# Redesigning an antibody Fv against antitoxin EndoAI

Our target is the CopG family transcriptional regulator, or antitoxin EndoAI, from Bacillota.

Target sequence: MVTLEQKLQQEVIGSCEIAEKEYGCNMTRFLETINRFGIVRTAQEIFRKGRTSDCFNKLVEARVLELTMEATIVKAQYAELFTDEEVNYCYDLLCEKGYY

Starting Fv, numbered sequentially along each chain: VH: EVQLQESGPSLVKPSQTLSLTCSVTGDDYGYSVVSWIRKFPGNKLEYMGYIKGDGNTFYHPSLKSRISITRDTSKNQYYLQLNSVTTEDTATYYCARGIYPYWGQGTSVTVSS VL: DIVLTQSPATLSVTPGDSVSLSCRASQSVRTRLHWYQQKSHESPRLLIKYASKLISGIPSRFSGSGSGTDFTLSINSVETEDFGMYFCQQLFEEPLTFGGGTKLEIK

Folding the sequences together gives this model.
């Protein structure tokens, strides 16, 4: 049985692999952090620092924002893993970049 | 300074296909969610659907069998096609950039014999 | 589908009155609820995003509150330009839906 957090983590890792292979992203540090602390804690630290996930700007330029952690987190099925403030941070960022 | 302008026929006969165009200017990125929303007589709003930057679409389930949203990225134009219209499709149709911040002026469409 | 129920359907007031408009969701939308104003012959204008965040350029007499299922748009000291339709919209899950609207009219 896969938990909701594990499902989110698997989806984000899969997107990172695509970003590395097809868009030349360096996701090594991000993936190591996810492996060590899990996706939820990793994401929350990024939000607390006011940052974006690794390679975000390159993925904006390539117009494949669906591959970002931010675009994955805002999906309704994952909303309960985060506070409203955390989800709305991602939503606003994606809207600023024209994804939403 | 994104601007959206809807265009298309103001009168369509029942059973025909309604075709509308949304022309977007002031957005040089070419990466936009474009939504179609309609306002019925009596001020009721319906979110019809949208097309994402990657070309994937979402359609309201009640419209899914007869709606199509497409685009031409070289022209920065977005298209709504609604098949088999009835008088109940009479509405003002809006396109919007994103899911909330920039709406077009709207175009009034009457479905009548 | 998430149903948004706005009340009252019509609210008749004199300029200077303070008013509250209600939007109730059929299930929790957390804070992913927006408020729009639409005047006659105009496109909807976004007033409040995420239940309570005032949009830049919107007068401070407008405010929003609530989370989950119960939301309120407040107008402190209504001005003559405020008359028109007000809609809530949920962005929690697809299909995205609107409330039925509240008409704010002069008494």
């Amino acid at each position: 049985m896969v938990t909701l957090e594990q499902k989110l983590q698997q989806e984000v890792i899969g997107s990172c692999e695509i970003a590395e292979k097809e868009y030349g992203c360096n996701m090594t540090r991000f993936l190591e952090t996810i492996n060590r602390f899990g996706i939820v804690r990793t994401a929350q630290e990024i939000f607390r620092k006011g940052r974006t996930s690794d390679c975000f700007n390159k993925l904006v330029e390539a117009r494949v924002l669906e591959l970002t952690m931010e675009a994955t987190i805002v999906k309704a099925q994952y909303a309960e893993l985060f506070t409203d403030e955390e989800v709305n941070y991602c939503y606003d960022l994606l809207c600023e970049k024209g994804y939403y | 300074e994104v601007q959206l302008q809807e265009s298309g026929p103001s009168l369509v006969k029942p059973s025909q296909t309604l075709s509308l165009t949304c022309s977007v200017t002031g957005d040089d990125y070419g990466y936009s969610v474009v939504s179609w929303i309609r306002k019925f007589p009596g001020n009721k709003l319906e979110y019809m659907g949208y097309i994402k930057g990657d070309g994937n679409t979402f359609y309201h389930p009640s419209l899914k069998s007869r709606i199509s949203i497409t685009r031409d990225t070289s022209k920065n134009q977005y298209y709504l096609q609604l098949n088999s219209v009835t008088t109940e499709d009479t509405a003002t149709y809006y396109c919007a950039r994103g899911i909330y911040p920039y709406w077009g002026q709207g175009t009034s469409v009457t479905v009548s014999s | 589908d998430i149903v948004l129920t706005q009340s009252p359907a019509t609210l008749s007031v004199t300029p200077g009155d303070s008013v509250s408009l209600s939007c109730r969701a059929s299930q929790s939308v957390r804070t992913r609820l927006h408020w729009y104003q639409q005047k006659s012959h105009e496109s909807p204008r976004l007033l409040i995003k995420y239940a309570s965040k005032l949009i830049s350029g919107i007068p401070s007499r407008f405010s929003g509150s609530g989370s989950g299922t119960d939301f309120t748009l407040s107008i402190n000291s209504v001005e003559t330009e405020d008359f028109g339709m007000y809609f809530c919209q949920q962005l929690f899950e697809e299909p995205l839906t609107f409330g039925g609207g509240t008409k704010l009219e002069i008494k």

Every structure and binding effect we discuss is inferred by computation rather than observed.

## Heavy-chain Y31A + light-chain R30P + Y50E

Should these three substitutions be made, recognition of the target is predicted to deteriorate. In the starting design, heavy-chain Tyr31 rests against target Arg63. Light-chain Arg30, in CDR-L1, forms a salt bridge with target Asp84 and hydrogen-bonds to the backbone of Ala79 and Phe82. Light-chain Tyr50, in CDR-L2, lies across target Asn88, Tyr91 and Asp92, hydrogen-bonding to the last.

The variant cannot be placed reliably, so we cannot apportion blame. Proline lacks arginine's hydrogen-bond donors, and glutamate would bring a negative charge toward target Asp92. We keep the starting design.

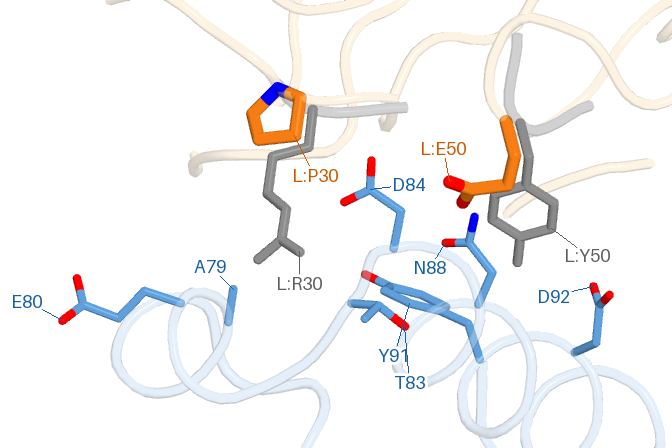
Light-chain R30P + Y50E, laid onto the earlier pose near target Ala79, Asp84, Asn88, Tyr91 and Asp92, with old side chains gray, new ones orange and target residues blue. Each close-up shows one of several predicted models, with close polar atoms joined by dashes; some don't hold up in repeat predictions, and the text doesn't count them.

## Heavy-chain G30D

The predicted effect of G30D on binding is an improvement. This CDR-H1 position only grazes target Arg63, before and after, so the contacts do not explain the gain, though attraction between opposite charges may help. This variant becomes the current lead.

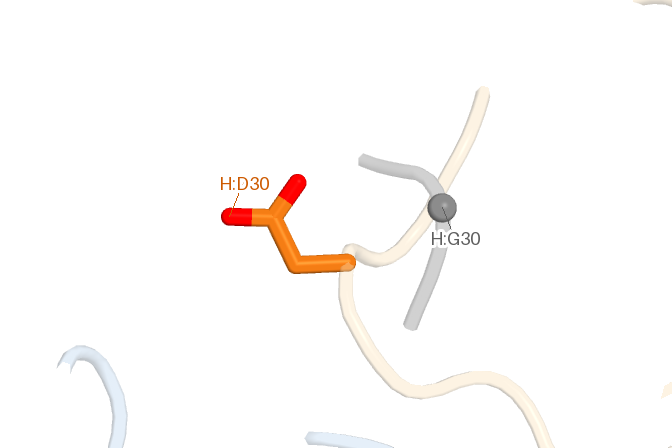
Heavy-chain G30D, with the old binder laid onto the new pose and no target residue close enough to draw.

## Heavy-chain Y31R + light-chain R30S + T31R

This trio is modelled as a large regression from the current lead. No dependable pose emerges, so we reason from what is replaced. Heavy-chain Tyr31 gives way to a positive charge where it touched target Arg63. Light-chain Ser30 cannot form a salt bridge with target Asp84, and light-chain Thr31, which contacted Asp84 and hydrogen-bonded to Asn88, becomes much bulkier. Any of these could hurt, and we keep none.

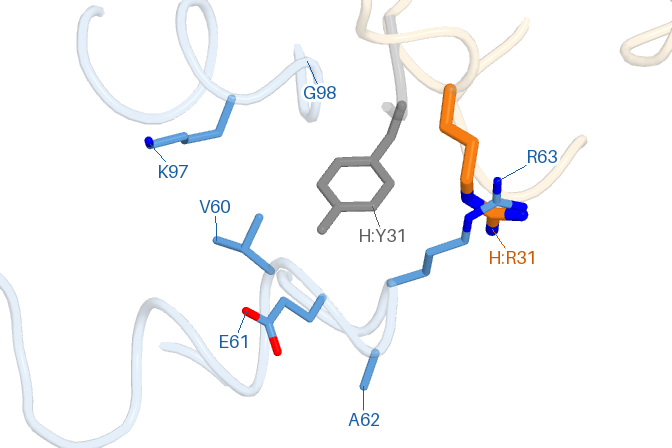
Heavy-chain Y31R, laid onto the earlier pose near target Val60, Arg63, Lys97 and Gly98.

## Heavy-chain V33G + K52R + light-chain P95I

Following these substitutions, predicted affinity increases. Heavy-chain Val33 packed against target Tyr99 and Tyr100; glycine gives that up and pairs with the backbone of target Gly98. In CDR-H2, heavy-chain Lys52 only brushed target Tyr99, whereas arginine hydrogen-bonds to it and lies against both tyrosines. Heavy-chain Gly53 and Asp54 also engage target Tyr99, while light-chain position 95 has no lasting contact either way.

Perhaps removing the valine makes room for arginine, whose flat guanidinium group suits aromatic rings. We cannot separate the effects, and all three go forward.

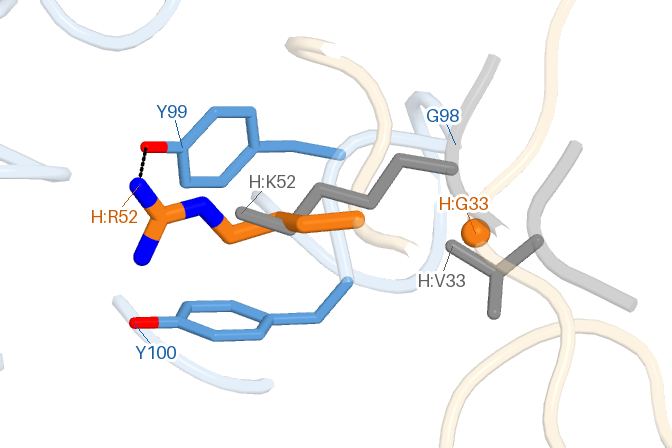
Heavy-chain V33G + K52R beside target Gly98, Tyr99 and Tyr100.

## Light-chain R30I

With R30I in place, the target is predicted to be engaged far worse than by the current lead. The variant has no trustworthy pose. Isoleucine can supply neither the salt bridge to target Asp84 nor the hydrogen bonds to the backbone of Ala79 and Phe82. Because this substitution stands alone, we can infer that the arginine is an anchor, and it stays.

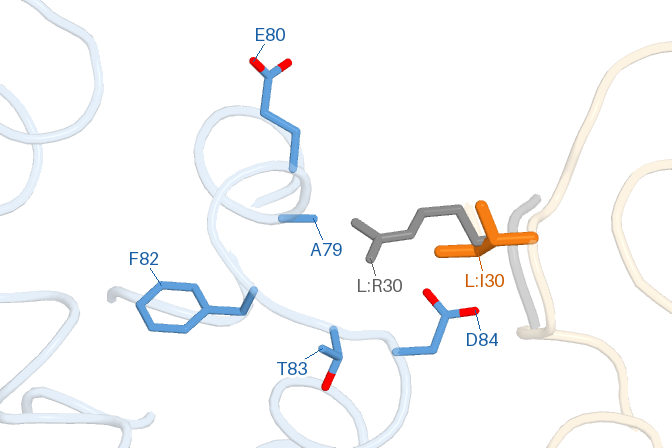
Light-chain R30I near target Ala79, Phe82 and Asp84.

## Light-chain Y50S

Our model estimates that Y50S greatly diminishes binding. The tyrosine covered target Asn88 and Asp92 and hydrogen-bonded to Asp92; with serine, the complex cannot be modelled with confidence. A hydroxyl alone seems insufficient, probably because the ring provides both reach and packing surface. We keep tyrosine.

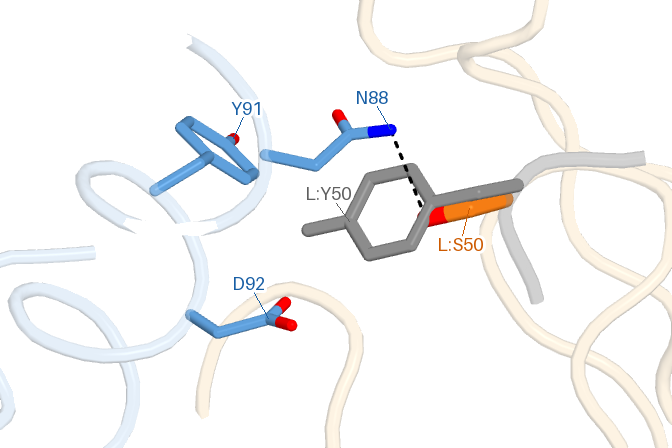
Light-chain Y50S near target Asn88, Tyr91 and Asp92.

## Heavy-chain Y29I

Should Y29I be made, recognition is expected to continue essentially unaltered. The CDR-H1 tyrosine touched target Val60 and hydrogen-bonded to Lys97, whereas isoleucine holds no persistent contact. Those interactions apparently contribute little, and the current lead stands.

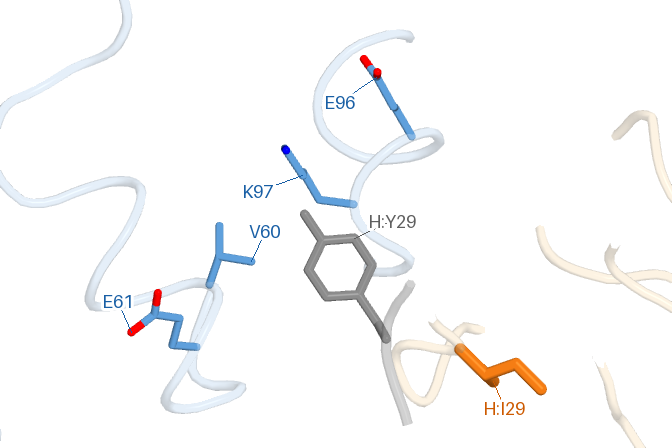
Heavy-chain Y29I near target Val60, Glu96 and Lys97.

## Heavy-chain Y50W

The computed effect of Y50W is about neutral. This CDR-H2 tyrosine scarcely reached target Tyr100. The larger tryptophan does pack there, and light-chain Phe92 picks up target Ala76. Extra contact evidently need not bring a benefit, and we leave this substitution behind.

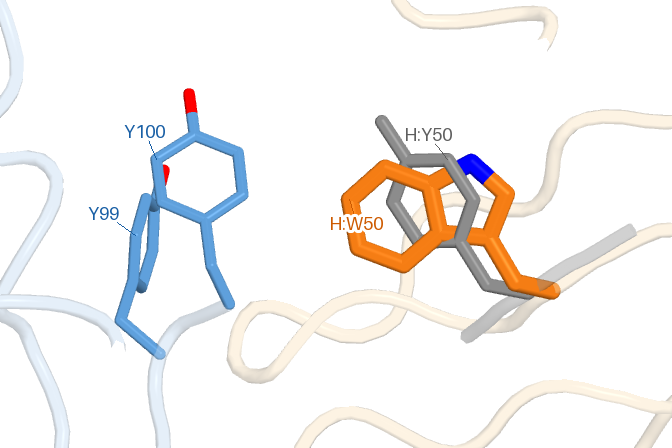
Heavy-chain Y50W beside target Tyr99 and Tyr100.

## Light-chain L91F

L91F is a predicted improvement on the current lead. Both side chains at this CDR-L3 position pack against target Tyr91, but phenylalanine offers a broader, aromatic face. Nearby, light-chain Phe92 settles against target Ala76 and Ala79, and light-chain Tyr50 gains a hydrogen bond to the backbone of target Asp92, although light-chain Thr31 loses one to Asp84. The ring may seat this whole patch better, and we carry it forward.

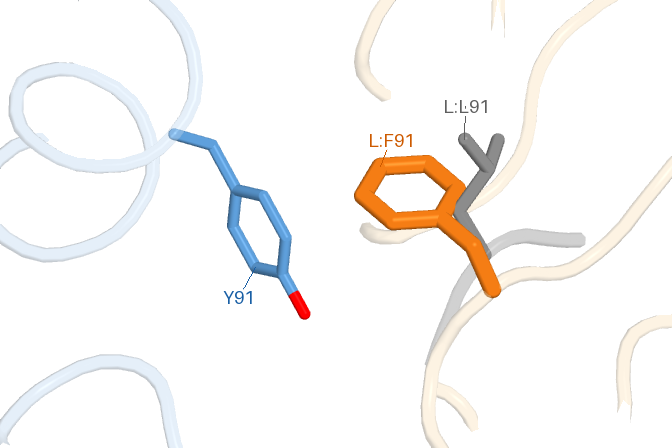
Light-chain L91F beside target Tyr91.

## Light-chain Y50R + F91M + F92L

Following this combination, predicted affinity decreases sharply. Light-chain Arg50 forms a salt bridge with target Asp92 and still touches Asn88, but loses the tyrosine's packing on Tyr91 and Asp92. Light-chain Met91 stays against target Tyr91, while Leu92 lets go of target Ala76 and Ala79. Light-chain Arg32 also loses its hydrogen bond to target Tyr91. One salt bridge apparently cannot compensate for removing three aromatic rings, so the rings remain.

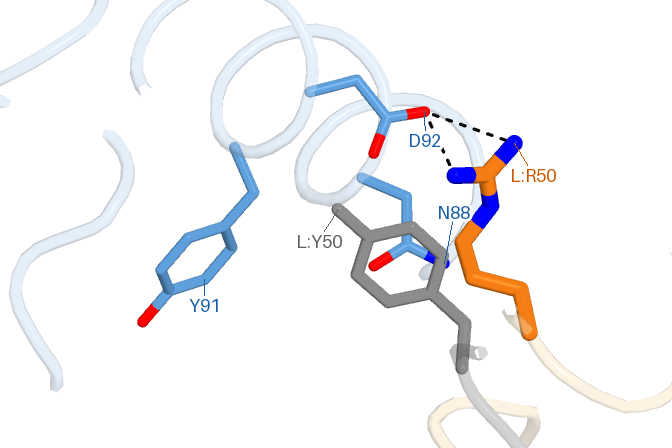
Light-chain Y50R near target Asn88, Tyr91 and Asp92.

## Heavy-chain R52S

With R52S in place, the target is expected to be engaged much less well than by the current lead. Serine still touches target Tyr99, but loses arginine's hydrogen bond to it and the packing against Tyr100. Heavy-chain Gly53 loses its backbone bond to target Tyr99 too. New contacts from heavy-chain Asp54 to target Arg63, Val64 and Leu65 do not make up the difference. Arginine's reach and polar tip probably both matter, and we retain it.

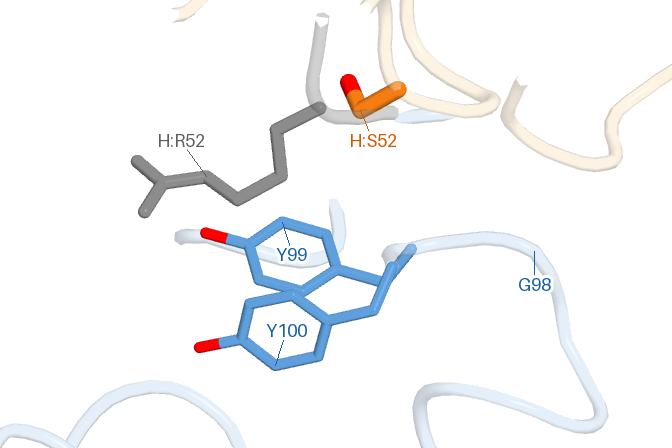
Heavy-chain R52S beside target Gly98, Tyr99 and Tyr100.

## Heavy-chain D54S + light-chain L96F

Our model estimates that this pair boosts binding. Heavy-chain Asp54 touched target Tyr99 but sat near the like charge of target Glu66. Serine replaces that repulsion with a hydrogen bond. Target Glu66 also gains a hydrogen bond from heavy-chain Asn56 and a salt bridge with heavy-chain Arg52, which leaves target Tyr100.

Meanwhile, light-chain Phe96 reaches target Tyr100, where leucine had no stable contact, and heavy-chain Tyr50 joins it. Either substitution could explain the gain, and both enter the current lead.

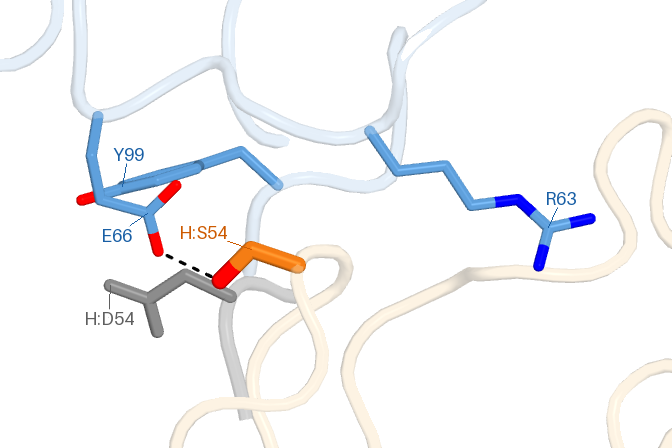
Heavy-chain D54S near target Arg63, Glu66 and Tyr99.

## Heavy-chain Y29K + R52M + light-chain F96L

Should this set be introduced, recognition is predicted to deteriorate. Heavy-chain position 29 trades contact with target Lys97 for packing and a backbone hydrogen bond at Glu96. Heavy-chain Met52 still lies against target Tyr99, but cannot reproduce arginine's hydrogen bond or its salt bridge with Glu66. Light-chain Leu96 falls short of target Tyr100. Since position 29 tolerated isoleucine, the other two are likelier causes, though neither is isolated. The current lead stands.

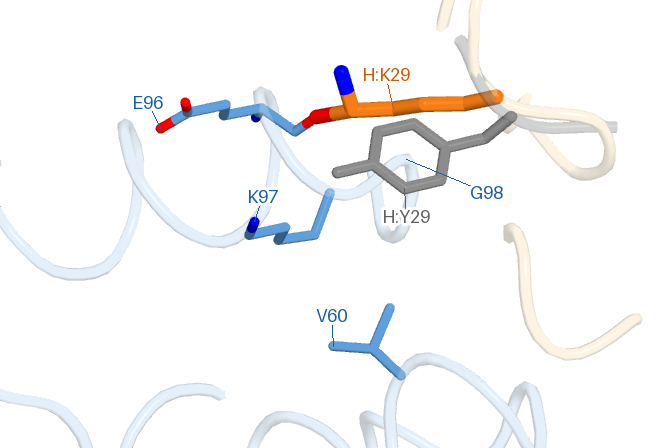
Heavy-chain Y29K near target Val60, Glu96 and Lys97.

## Heavy-chain Y100H + light-chain R30T + Y50F

The modelled effect of these substitutions on binding is a reduction. In CDR-H3, heavy-chain His100 keeps the tyrosine's packing on target Cys95, but hydrogen-bonds to that residue's backbone instead of to Asp92. Light-chain Thr30 only skims target Ala79 and Asp84, with no salt bridge. Light-chain Phe50 preserves the ring's packing but, lacking a hydroxyl, loses the hydrogen bonds to target Asp92. Fewer polar partners for the two target aspartates plausibly explain the decline. We adopt none of the three.

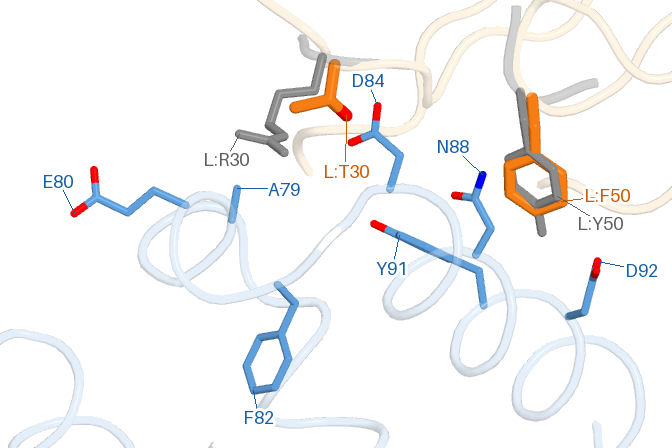
Light-chain Y50F + R30T near target Ala79, Phe82, Asp84, Asn88, Tyr91 and Asp92.

## Heavy-chain G98D + I99L + P101R

This CDR-H3 variant is computed to improve on the current lead. Heavy-chain Asp98 keeps glycine's backbone bond to target Tyr100 and adds packing against Cys95. Heavy-chain Leu99 touches target Tyr91, Cys95 and Tyr100, just as isoleucine did, and position 101 makes no steady contact as proline or arginine.

Elsewhere, heavy-chain Ser32 meets target Gly98, and heavy-chain Ser54 pairs with the backbone of target Arg63. Heavy-chain Arg52 returns to target Tyr100, giving up its salt bridge with Glu66. A subtle reshaping of the loop may be responsible, but no single substitution can claim the gain. We keep all three.

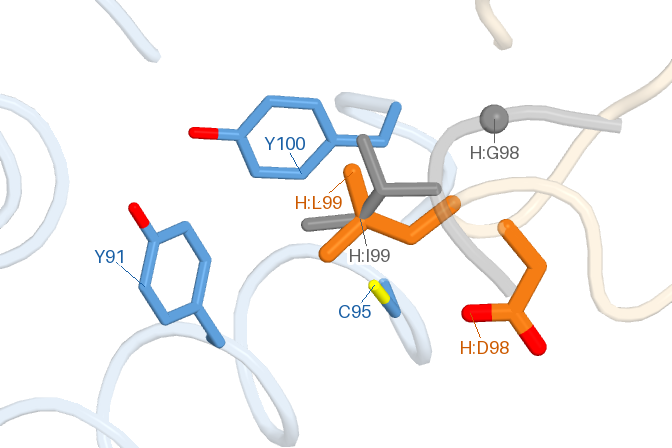
Heavy-chain I99L + G98D beside target Tyr91, Cys95 and Tyr100.

## What this target asks of a binder

That variant is our best design overall, with a confidently modelled interface and far better predicted binding than the start. It carries heavy-chain G30D + V33G + K52R + D54S + G98D + I99L + P101R and light-chain L91F + P95I + L96F.

Final sequence: VH: EVQLQESGPSLVKPSQTLSLTCSVTGDDYDYSGVSWIRKFPGNKLEYMGYIRGSGNTFYHPSLKSRISITRDTSKNQYYLQLNSVTTEDTATYYCARDLYRYWGQGTSVTVSS VL: DIVLTQSPATLSVTPGDSVSLSCRASQSVRTRLHWYQQKSHESPRLLIKYASKLISGIPSRFSGSGSGTDFTLSINSVETEDFGMYFCQQFFEEIFTFGGGTKLEIK

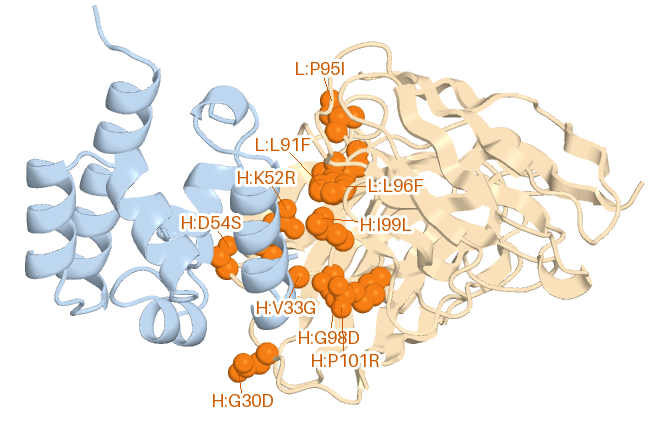
The whole final complex, with the target pale blue, the binder pale orange and side chains that differ from the start as orange spheres.

The predictions favor three anchors, each supported by a single substitution. Light-chain Arg30 provides a long, positive hydrogen-bond donor for target Asp84 and the nearby backbone. Light-chain Tyr50 lays a hydroxyl-bearing ring across target Asn88, Tyr91 and Asp92. Heavy-chain Arg52 brings reach and hydrogen bonding to target Tyr99 and Tyr100.

Around these, they favor an aromatic ring at light-chain 91 against target Tyr91, and aspartate at heavy-chain 30, which ends up salt-bridged to target Arg63. Evidence from combined substitutions also supports glycine at heavy-chain 33, a small, neutral donor at heavy-chain 54 facing target Glu66, phenylalanines at light-chain 92 and 96, and an aliphatic side chain at heavy-chain 99 against target Tyr91, Cys95 and Tyr100.

They argue against shortening the anchors or stripping their polar groups and, more tentatively, against placing acids beside target Glu66 or Asp92. Heavy-chain positions 29 and 50 each tolerate a substitution, but with no predicted reward.